The target is UPF0200 protein MmarC6_1392 from Methanococcus maripaludis.

Target sequence: MKLIGITGMPGSGKSAITKLAEKYKIIVVSMGDVVRYETSKQGLRLNPENVGNTAVKLREIHGKEAIAVPCLNYVNEKYKCEDFVIIEGIRSIYEVNYLKKHAELDVIAIHSSPKTRFERLSGRNREDDSNDWNTFVERDERELNFSIGSVISLADYMVVNEGNYMDFMNDLENTFKKVINVI

Starting nanobody, numbered sequentially along the chain: DVQLVESGGGLVQAGGSLRLSCAASGFFLRNYFLYWGRQAPGKGREWVSDISPEGEYIYYASSVKGRFTISRDNAKNTLYLQMNNLKPEDTALYYCVKIDDLYDPNYGVWGQGTQVTVSS

This is the structural model for those sequences.
């Protein structure tokens, strides 16, 4: 079984991988949902406080590998017979290092400039959420503090999403085919 | 691209029932926790129910517990909400959600919603 890591800053378009996962019938495991599983196992409702506290507790238990430890356990328990599993939501180089130590892993990073990412996120607001630049920067700073910048910079593959959607999807699929050895 | 589309809303008398559906395209629902939320006119969003990828863990808000049943059919890529014994206070726009962010539900895939109106 080979793991395929997907990473990128918020608004980079990394969710496009779910369309390829559907096309190639590949399982996706979200690190956020691994935390939600751990929260639910404790009998706690899934709200931002309980999910956030569970993430902190996992970091206390597993250190810098944090969510990658239970993520790999979950994948091995549920999907050990799969040829490929996509892991989305990797934020830390320590998580990448843990996964590479215990499994075959290639990481695909998706990059868009801050301006483009801000414009995309502002255009999708459906609720009372703030769309100002300061809130966007604060979120980026939070992601960078988890060392996502190191994950992106040290990824095995990079796909830029700054222009035409179809060009981006073609580039992403071509990269994905290399990772799954379909040439 | 990636979409969630709700259906099954409508006008119903108090005490009646409706079944909402949420169909996904562009991704498999089976990989994700899923939520039903609602927003009544002039009120904030309320999380009604959530369900784990395999259905092992289910939550209901106290306002709907015992009346609403969440379910999923991963083979049909569809999420359901069975609503029984409907009350006028259940009147709201109902949507299904896949949350992408660990901490912020606004960073996810949201459906457009389906209106449920309960008359007295």
């Amino acid at each position: 079984m080979k793991l395929i890591g997907i990473t990128g800053m918020p608004g980079s378009g990394k969710s496009a991988i779910t369309k390829l996962a559907e096309k190639y019938k590949i399982i996706v495991v979200s690190m956020g949902d691994v935390v939600r599983y751990e929260t639910s196992k404790q009998g706690l409702r899934l709200n931002p406080e309980n999910v956030g506290n569970t993430a902190v507790k996992l970091r206390e238990i597993h250190g810098k590998e944090a969510i990658a430890v239970p993520c790999l356990n979950y994948v091995n328990e549920k999907y050990k017979c799969e040829d490929f599993v996509i892991i989305e939501g990797i934020r830390s180089i320590y998580e990448v290092n843990y996964l590479k130590k215990h499994a075959e892993l290639d990481v695909i990073a998706i990059h868009s400039s801050p301006k483009t990412r801000f414009e995309r996120l502002s255009g999708r607001n459906r609720e009372d959420d703030s769309n100002d630049w300061n809130t966007f920067v604060e979120r980026d700073e939070r992601e960078l503090n988890f060392s996502i910048g190191s994950v992106i910079s040290l990824a095995d593959y990079m796909v830029v999403n700054e222009g035409n959607y179809m060009d981006f999807m073609n580039d992403l699929e071509n990269t994905f085919k290399k990772v799954i050895n379909v040439i | 691209d990636v979409q969630l589309v709700e259906s099954g809303g409508g006008l119903v008398q108090a005490g009646g029932s409706l079944r909402l559906s949420c169909a996904a395209s562009g991704f498999f629902l089976r990989n994700y926790f899923l939520y039903w939320g609602r927003q009544a006119p002039g009120k904030g969003r309320e999380w009604v129910s959530d369900i784990s990828p395999e259905g092992e863990y289910i939550y209901y808000a106290s306002s709907v517990k015992g009346r609403f049943t969440i379910s999923r059919d991963n083979a049909k890529n569809t999420l359901y909400l069975q609503m029984n014994n409907l009350k006028p206070e259940d009147t709201a726009l109902y949507y299904c959600v896949k949350i992408d962010d660990l901490y912020d539900p606004n960073y996810g895939v949201w459906g457009q919603g389906t209106q449920v109106t309960v008359s007295s």

Every structure and outcome here reflects how a prediction model sees the interface; none is a laboratory measurement.

## Step 1: Tyr103Phe and Asn106Asp

Both substitutions fall in the binder's CDR3 loop, where Tyr103 rests on target Gly52 and Asn106 grazes target Arg124, Glu127 and Asp129. The predicted effect is neutral, so the starting design remains the incumbent, the best so far and the base for further substitutions. Phe103 adds contact with target Phe146, but Asp106 sits near the like charge of target Glu127, perhaps cancelling any benefit.

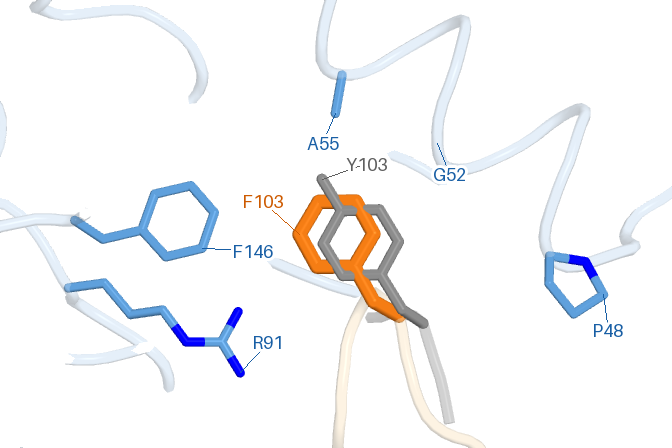
Tyr103Phe near target Gly52 and Phe146, with the old side chain gray, the new one orange and target residues blue. The close-ups each come from a single predicted structure, whose polar contacts are dashed; the text goes by what most predictions agree on, which may be fewer bonds.

## Step 2: Asp50Met

Asp50, in CDR2, lies against target Leu46. With methionine there, the design comes out far behind in the prediction. The binder can no longer be placed reliably, so contacts offer no explanation, though the longer side chain may simply lack room.

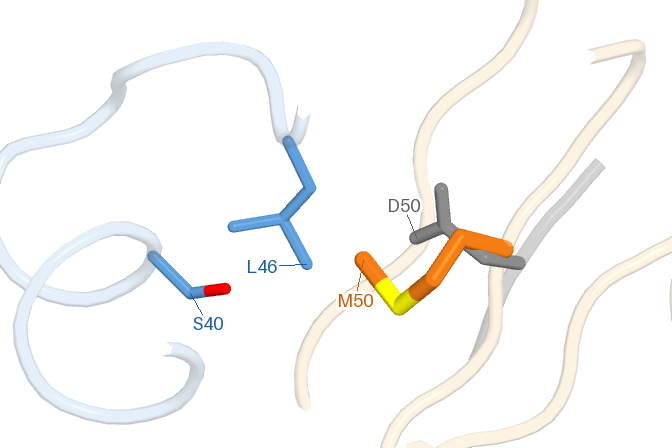
Asp50Met beside target Ser40 and Leu46.

## Step 3: Ile99Leu

CDR3's Ile99, which leans on target Arg36, becomes its isomer leucine. The prediction puts the variant level with the incumbent, and it is set aside. Leu99 only brushes target Asp33 and Arg36, while new contacts elsewhere, including binder Asp1 with target Lys19, may compensate.

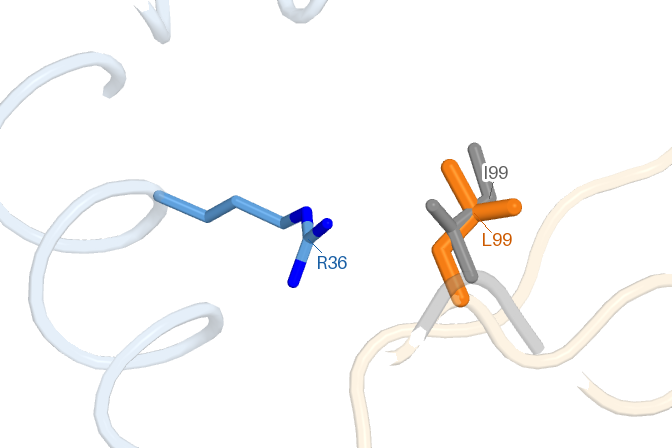
Ile99Leu next to target Arg36.

## Step 4: Phe27Tyr and Tyr57Ile

Phe27 in CDR1 touches target Thr18, and Tyr57 in CDR2 lies along a target helix, across Tyr37, Ser40 and Lys41. The predicted effect of replacing both is negative. The binder shifts, Tyr27 scarcely reaches Thr18, and Ile57 loses Lys41. Isoleucine may be too short to cover the helix, but either substitution could be responsible.

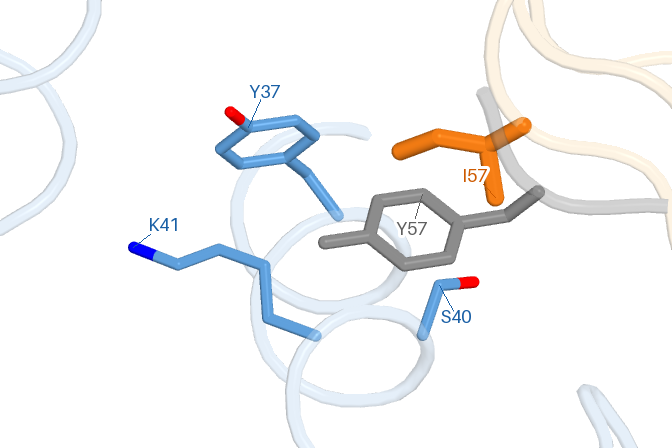
Tyr57Ile against target Tyr37, Ser40 and Lys41.

## Step 5: Asn31Ser and Ile99Leu

Asn31 in CDR1 touches Val28 on a target strand and hydrogen bonds to its backbone, while binder Ile99 meets target Arg36. This pair comes out ahead in the prediction, and both substitutions enter the incumbent.

Ser31 keeps the hydrogen bond with less bulk, and Leu99 rests on Arg36. Binder Arg30 now reaches target Ile27, and binder Asp104 forms a salt bridge with target Arg139. Since Ile99Leu alone was neutral, serine probably makes the difference, alone or together with leucine, perhaps by letting CDR1 settle against the strand.

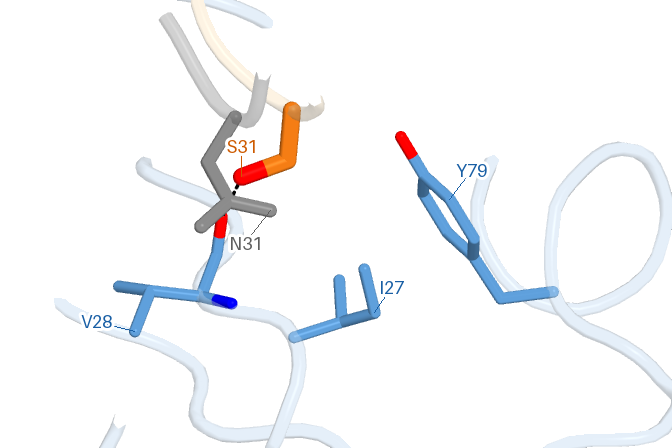
Asn31Ser with target Ile27, Val28 and Tyr79.

## Step 6: Asp101Trp and Asp104Gln

These CDR3 aspartates form salt bridges, Asp101 with target Arg91 and Asp104 with target Arg139, though Asp101 also sits near the negative target Glu143. The predicted effect is neutral, and the incumbent stays. Trp101 lies against target Gly89 and Arg91, and Gln104 hydrogen bonds to Glu143 and the Arg139 backbone. These contacts and reduced repulsion may repay the lost salt bridges.

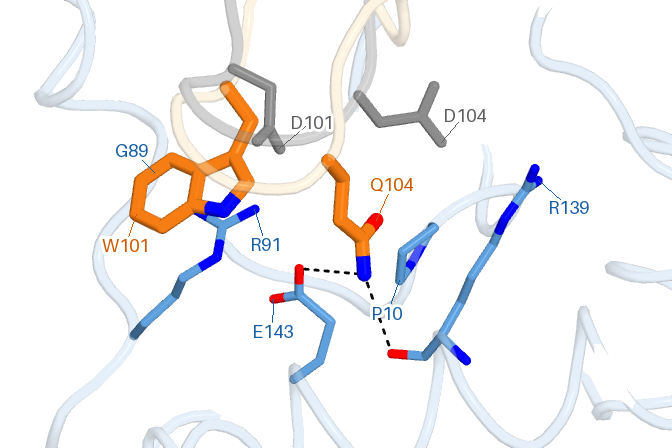
Asp101Trp and Asp104Gln among target Gly89, Arg91, Arg139 and Glu143.

## Step 7: Phe33Trp

Phe33 in CDR1 nestles among target Asp33, Arg36, Tyr37 and Leu46. Tryptophan in its place comes out behind in the prediction. The larger ring reaches target Ser40 but no longer packs against Asp33, and binder Tyr35 and Asp50 both lose Leu46. Extra bulk seems to disturb the neighbors' fit.

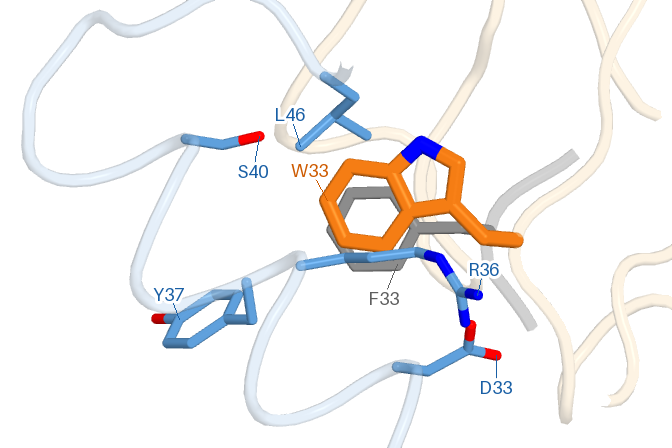
Phe33Trp amid target Asp33, Arg36, Tyr37, Ser40 and Leu46.

## Step 8: Tyr57His and Asn106Ser

Binder Tyr57 spans target Tyr37, Ser40 and Lys41, whereas Asn106 only skims target Arg124. Here the predicted effect is negative. Ser106 remains loosely engaged, His57 misses Lys41, and binder Glu54 loses its salt bridge to target Lys78. The resemblance to step 4 makes position 57 the likelier cause.

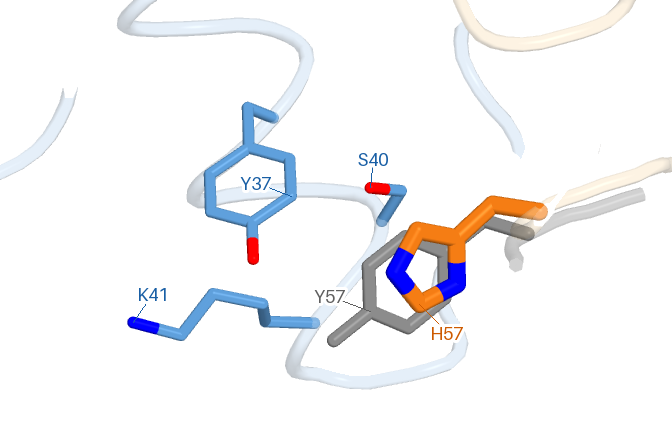
Tyr57His alongside target Tyr37, Ser40 and Lys41.

## Step 9: Pro105Tyr and Asn106Asp

In CDR3, Pro105 has no consistent partner, and Asn106 is at the edge of contact with target Arg124. The variant comes out level in the prediction and is not kept. Tyr105 finds target Pro48, while Asp106 holds on to nothing steadily. New salt bridges from binder Asp101 and Asp104 may be offset by losses in CDR1 and at the binder's amino terminus.

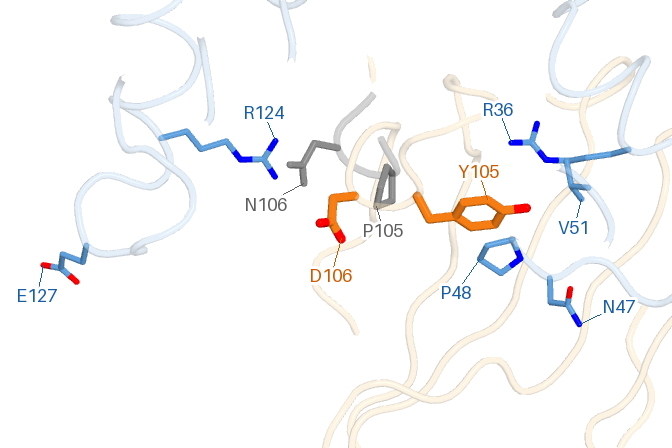
Pro105Tyr and Asn106Asp with target residues including Pro48, Arg124 and Glu127.

## Step 10: Asn106Asp

Binder Asn106, with its faint contact to target Arg124, now changes alone. The predicted effect is again neutral, leaving the incumbent in place. Asp106 forms salt bridges with target Arg124 and Arg139 but also approaches target Asp129. On a surface of mixed charge, repulsion and the cost of shedding water can plausibly use up what salt bridges provide.

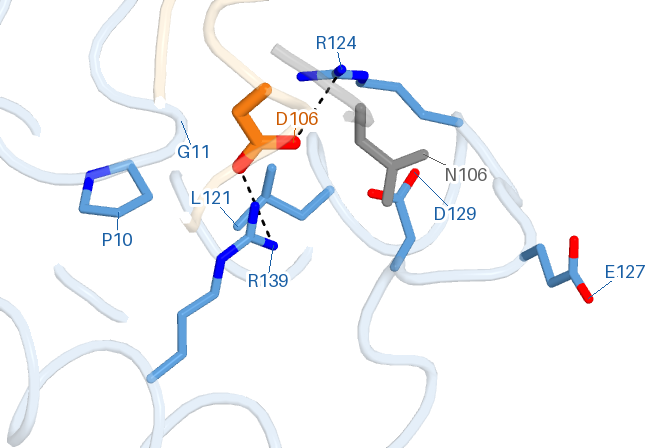
Asn106Asp near target Leu121, Arg124, Asp129 and Arg139.

## Step 11: Arg30Glu and Tyr57His

Arg30 in CDR1 rests on target Ile27, and binder Tyr57 covers target Tyr37, Ser40 and Lys41. The predicted effect is strongly negative, and no dependable binding arrangement emerges. His57 accompanied a smaller setback in step 8, so reversing the charge at position 30 probably adds harm, although there are no contacts to confirm it.

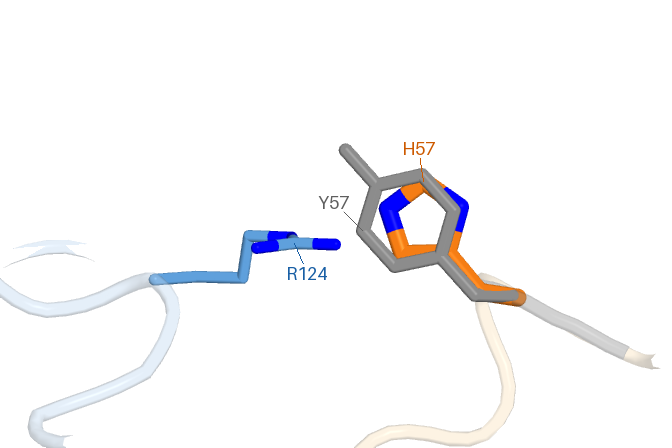
Tyr57His with target Arg124, the old binder laid onto the new pose.

## Step 12: Tyr107Asp

Tyr107 in CDR3 touches target Pro10, Leu121 and Arg139 and hydrogen bonds to that arginine. Aspartate comes out slightly ahead in the prediction and joins the incumbent. Yet Asp107 hardly reaches Arg139, so the contacts do not explain the gain. They do suggest that the tyrosine's packing is dispensable.

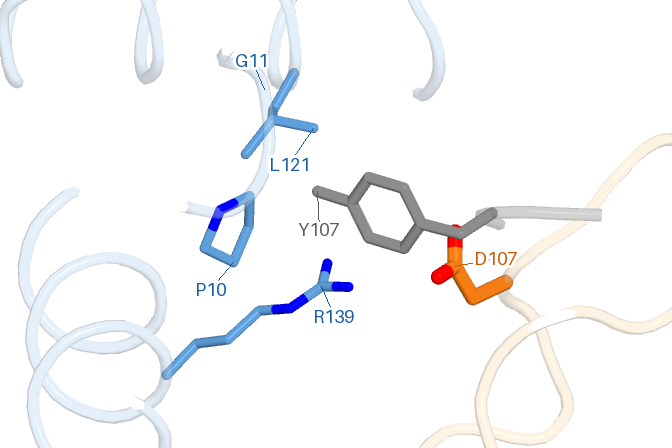
Tyr107Asp beside target Pro10, Leu121 and Arg139.

## Step 13: Ser31Asn and Leu102Ile

Binder Ser31 bonds to the backbone of target Val28, and CDR3's Leu102 sits on target Gly32 and Val35. The prediction shows no real change, and neither substitution is kept. Asn31 trades the backbone bond for one to target Tyr79, while Ile102 adds target Val51. That hydrophobic patch appears to accept either isomer, though opposing effects could be hidden in the pair.

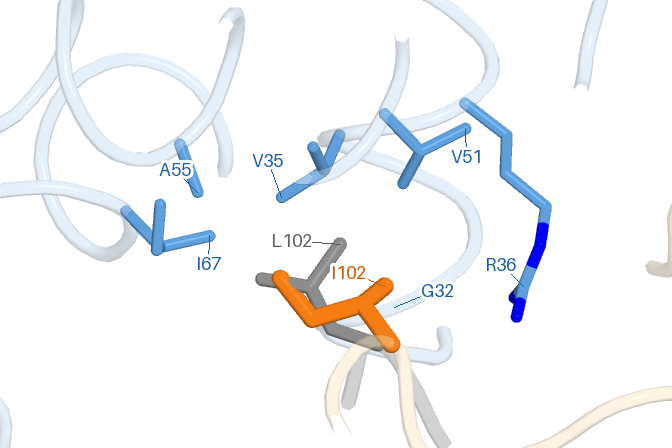
Leu102Ile against target Gly32, Val35 and Val51.

## Step 14: Tyr32Leu and Asp101Gln

Tyr32 in CDR1 lies on target Val28, while binder Asp101 pairs with target Arg91. Changing both puts the design behind in the prediction. Leu32 makes only glancing contact, and Gln101 replaces the salt bridge with a hydrogen bond. Step 6 tolerated losing that bridge, which points tentatively to the missing tyrosine ring.

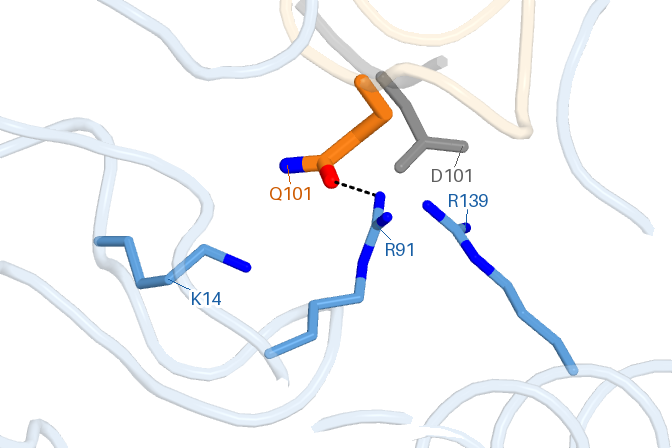
Asp101Gln with target Lys14, Arg91 and Arg139.

## Step 15: Phe28Leu and Asn106Asp

Phe28 in CDR1 contacts target Glu22 and Lys25, and binder Asn106 now has no stable partner. The predicted effect is slightly positive, and both substitutions are carried forward. Leu28 retains Glu22, Asp106 makes a backbone hydrogen bond to target Arg126 despite nearby target Asp128, and binder Tyr103 bonds to target Arg59. The new bonds may help, but Asn106Asp was neutral on an earlier incumbent, and neither substitution can take sole credit.

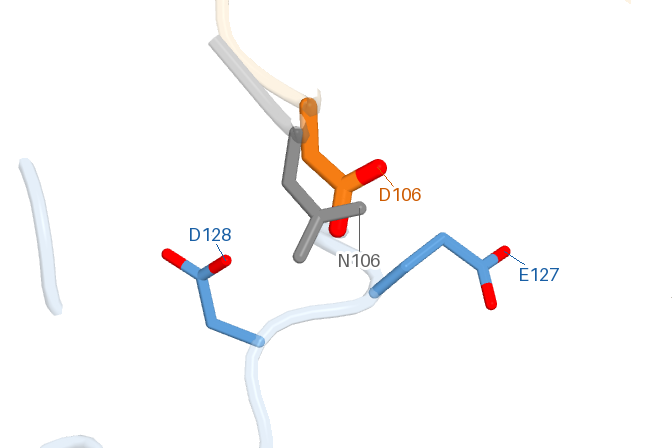
Asn106Asp next to target Glu127 and Asp128.

## Step 16: Ser31Asn and Phe33Tyr

Binder Ser31 engages target Ile27 and Val28, and Phe33 sits among target Asp33, Arg36, Tyr37 and Leu46. The variant comes out behind in the prediction. Both new residues preserve those contacts, and Tyr33 even adds a hydrogen bond to target Ser40, but binder Glu54 loses target Lys78. The local contacts leave the result unexplained, though step 7 also suggests that position 33 dislikes enlargement.

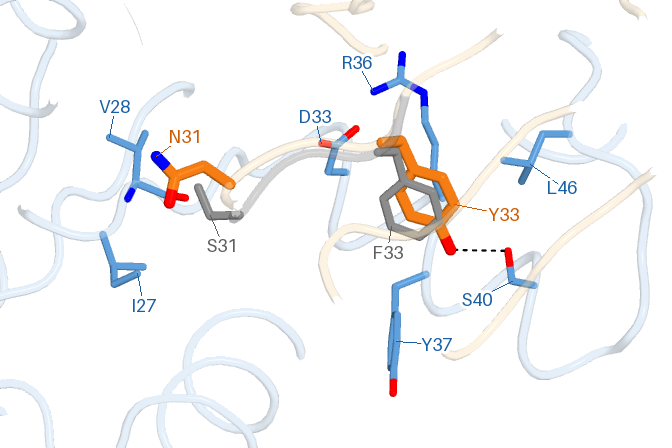
Phe33Tyr and Ser31Asn with target Ile27, Val28, Asp33, Tyr37 and Ser40.

## Step 17: Ser31Asn and Tyr57Leu

Binder Ser31 holds the target strand at Ile27 and Val28, and Tyr57 covers the target helix from Tyr37 to Lys41. This time the predicted effect is large and negative. Asn31 lacks the backbone bond, Leu57 falls short of Lys41, and binder Glu56 loses its salt bridge to target Lys78. Weakening two patches at once may account for the size of the drop.

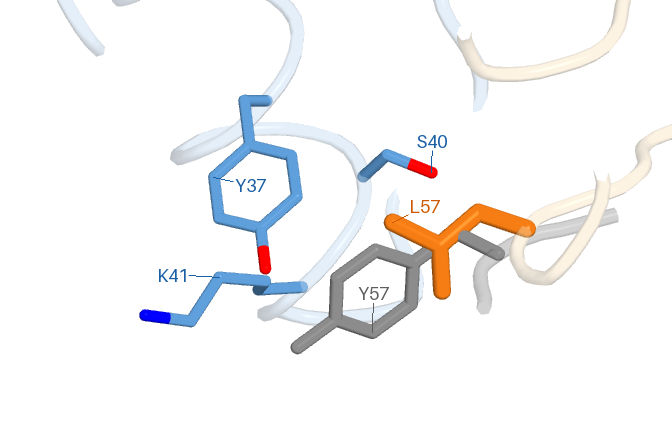
Tyr57Leu facing target Tyr37, Ser40 and Lys41.

## Step 18: Glu56Asp and Tyr57Phe

In CDR2, Glu56 pairs with target Lys78, next to Tyr57 on target Tyr37, Ser40 and Lys41. The design comes out even in the prediction, so the incumbent stands. Asp56 keeps the salt bridge and bonds to Tyr37, while Phe57 preserves the helix contacts, including Lys41. The six-membered ring therefore seems to matter more than its hydroxyl.

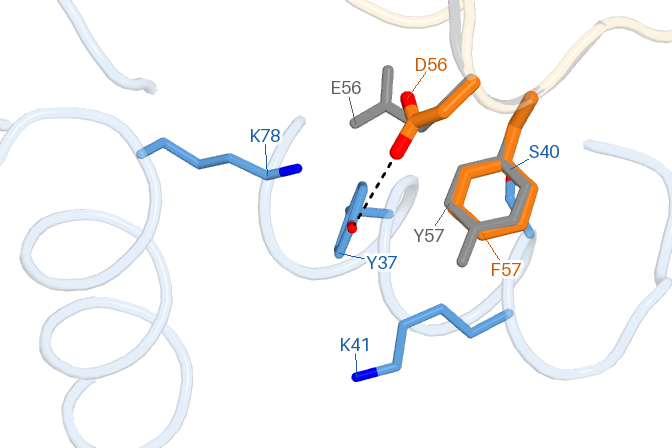
Tyr57Phe and Glu56Asp near target Tyr37, Ser40, Lys41 and Lys78.

## Step 19: Ser31Ile and Asp107Trp

Binder Ser31 touches target Ile27 and bonds to the Val28 backbone, while Asp107 merely grazes target Arg126 and Arg139. With both enlarged, the design comes out far behind in the prediction, and its placement on the target is uncertain. Isoleucine cannot supply serine's side-chain hydrogen bond, and tryptophan may crowd CDR3, but these possible causes cannot be separated.

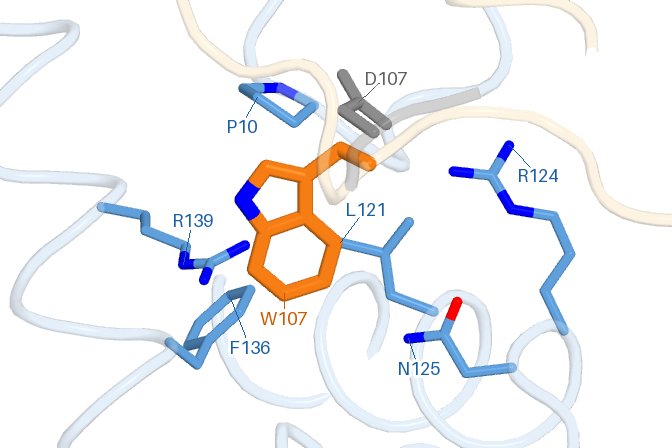
Asp107Trp with target Pro10, Leu121, Arg124 and Arg139, the old binder laid onto the new pose.

## The resulting design

The best design is the incumbent from step 15, carrying Phe28Leu, Asn31Ser, Ile99Leu, Asn106Asp and Tyr107Asp. It comes out far ahead of the start in the prediction, with a confidently modelled interface.

Final sequence: DVQLVESGGGLVQAGGSLRLSCAASGFLLRSYFLYWGRQAPGKGREWVSDISPEGEYIYYASSVKGRFTISRDNAKNTLYLQMNNLKPEDTALYYCVKLDDLYDPDDGVWGQGTQVTVSS

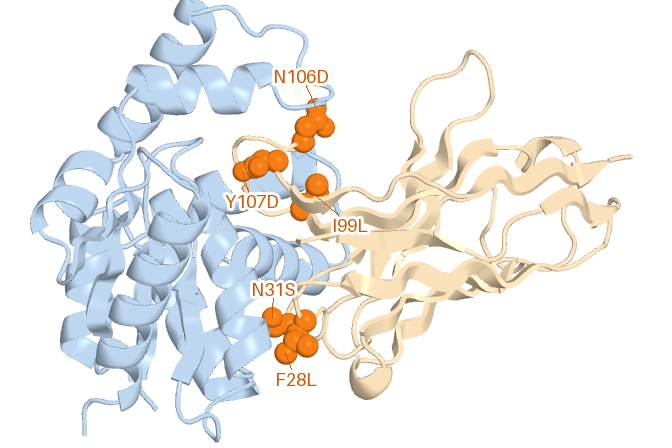
The whole final complex, with the target pale blue, the binder pale orange and side chains that differ from the start as orange spheres.

## What this target wants

In CDR1, the predictions favor a small hydrogen-bonding residue at position 31, with serine meeting the backbone of target Val28. Binder Arg30 and Tyr32 flank it on the same target strand and appear worth keeping. At position 33, phenylalanine seems to suit the site around target Arg36, Tyr37 and Leu46 better than larger aromatics do.

In CDR2, they favor tyrosine or phenylalanine at 57 to reach target Lys41, and aspartate over methionine at 50. Acidic residues at 54 and 56 pair with target Lys78. CDR3 is more forgiving: the best design places an aliphatic side chain at 102 against target Val35 and Val51, and aspartates at 101 and 104 against target Arg91 and Arg139, but alternatives come out level. Aspartate has a slight edge over tyrosine at 107.

The predictions argue against extra bulk at binder positions 33 and 50. Less certainly, because these changes came in pairs, they also disfavor histidine or aliphatic residues at 57, glutamate at 30, isoleucine at 31, leucine at 32 and tryptophan at 107. Overall, they favor preserving the fit of CDR1 and CDR2 over adding contacts in CDR3.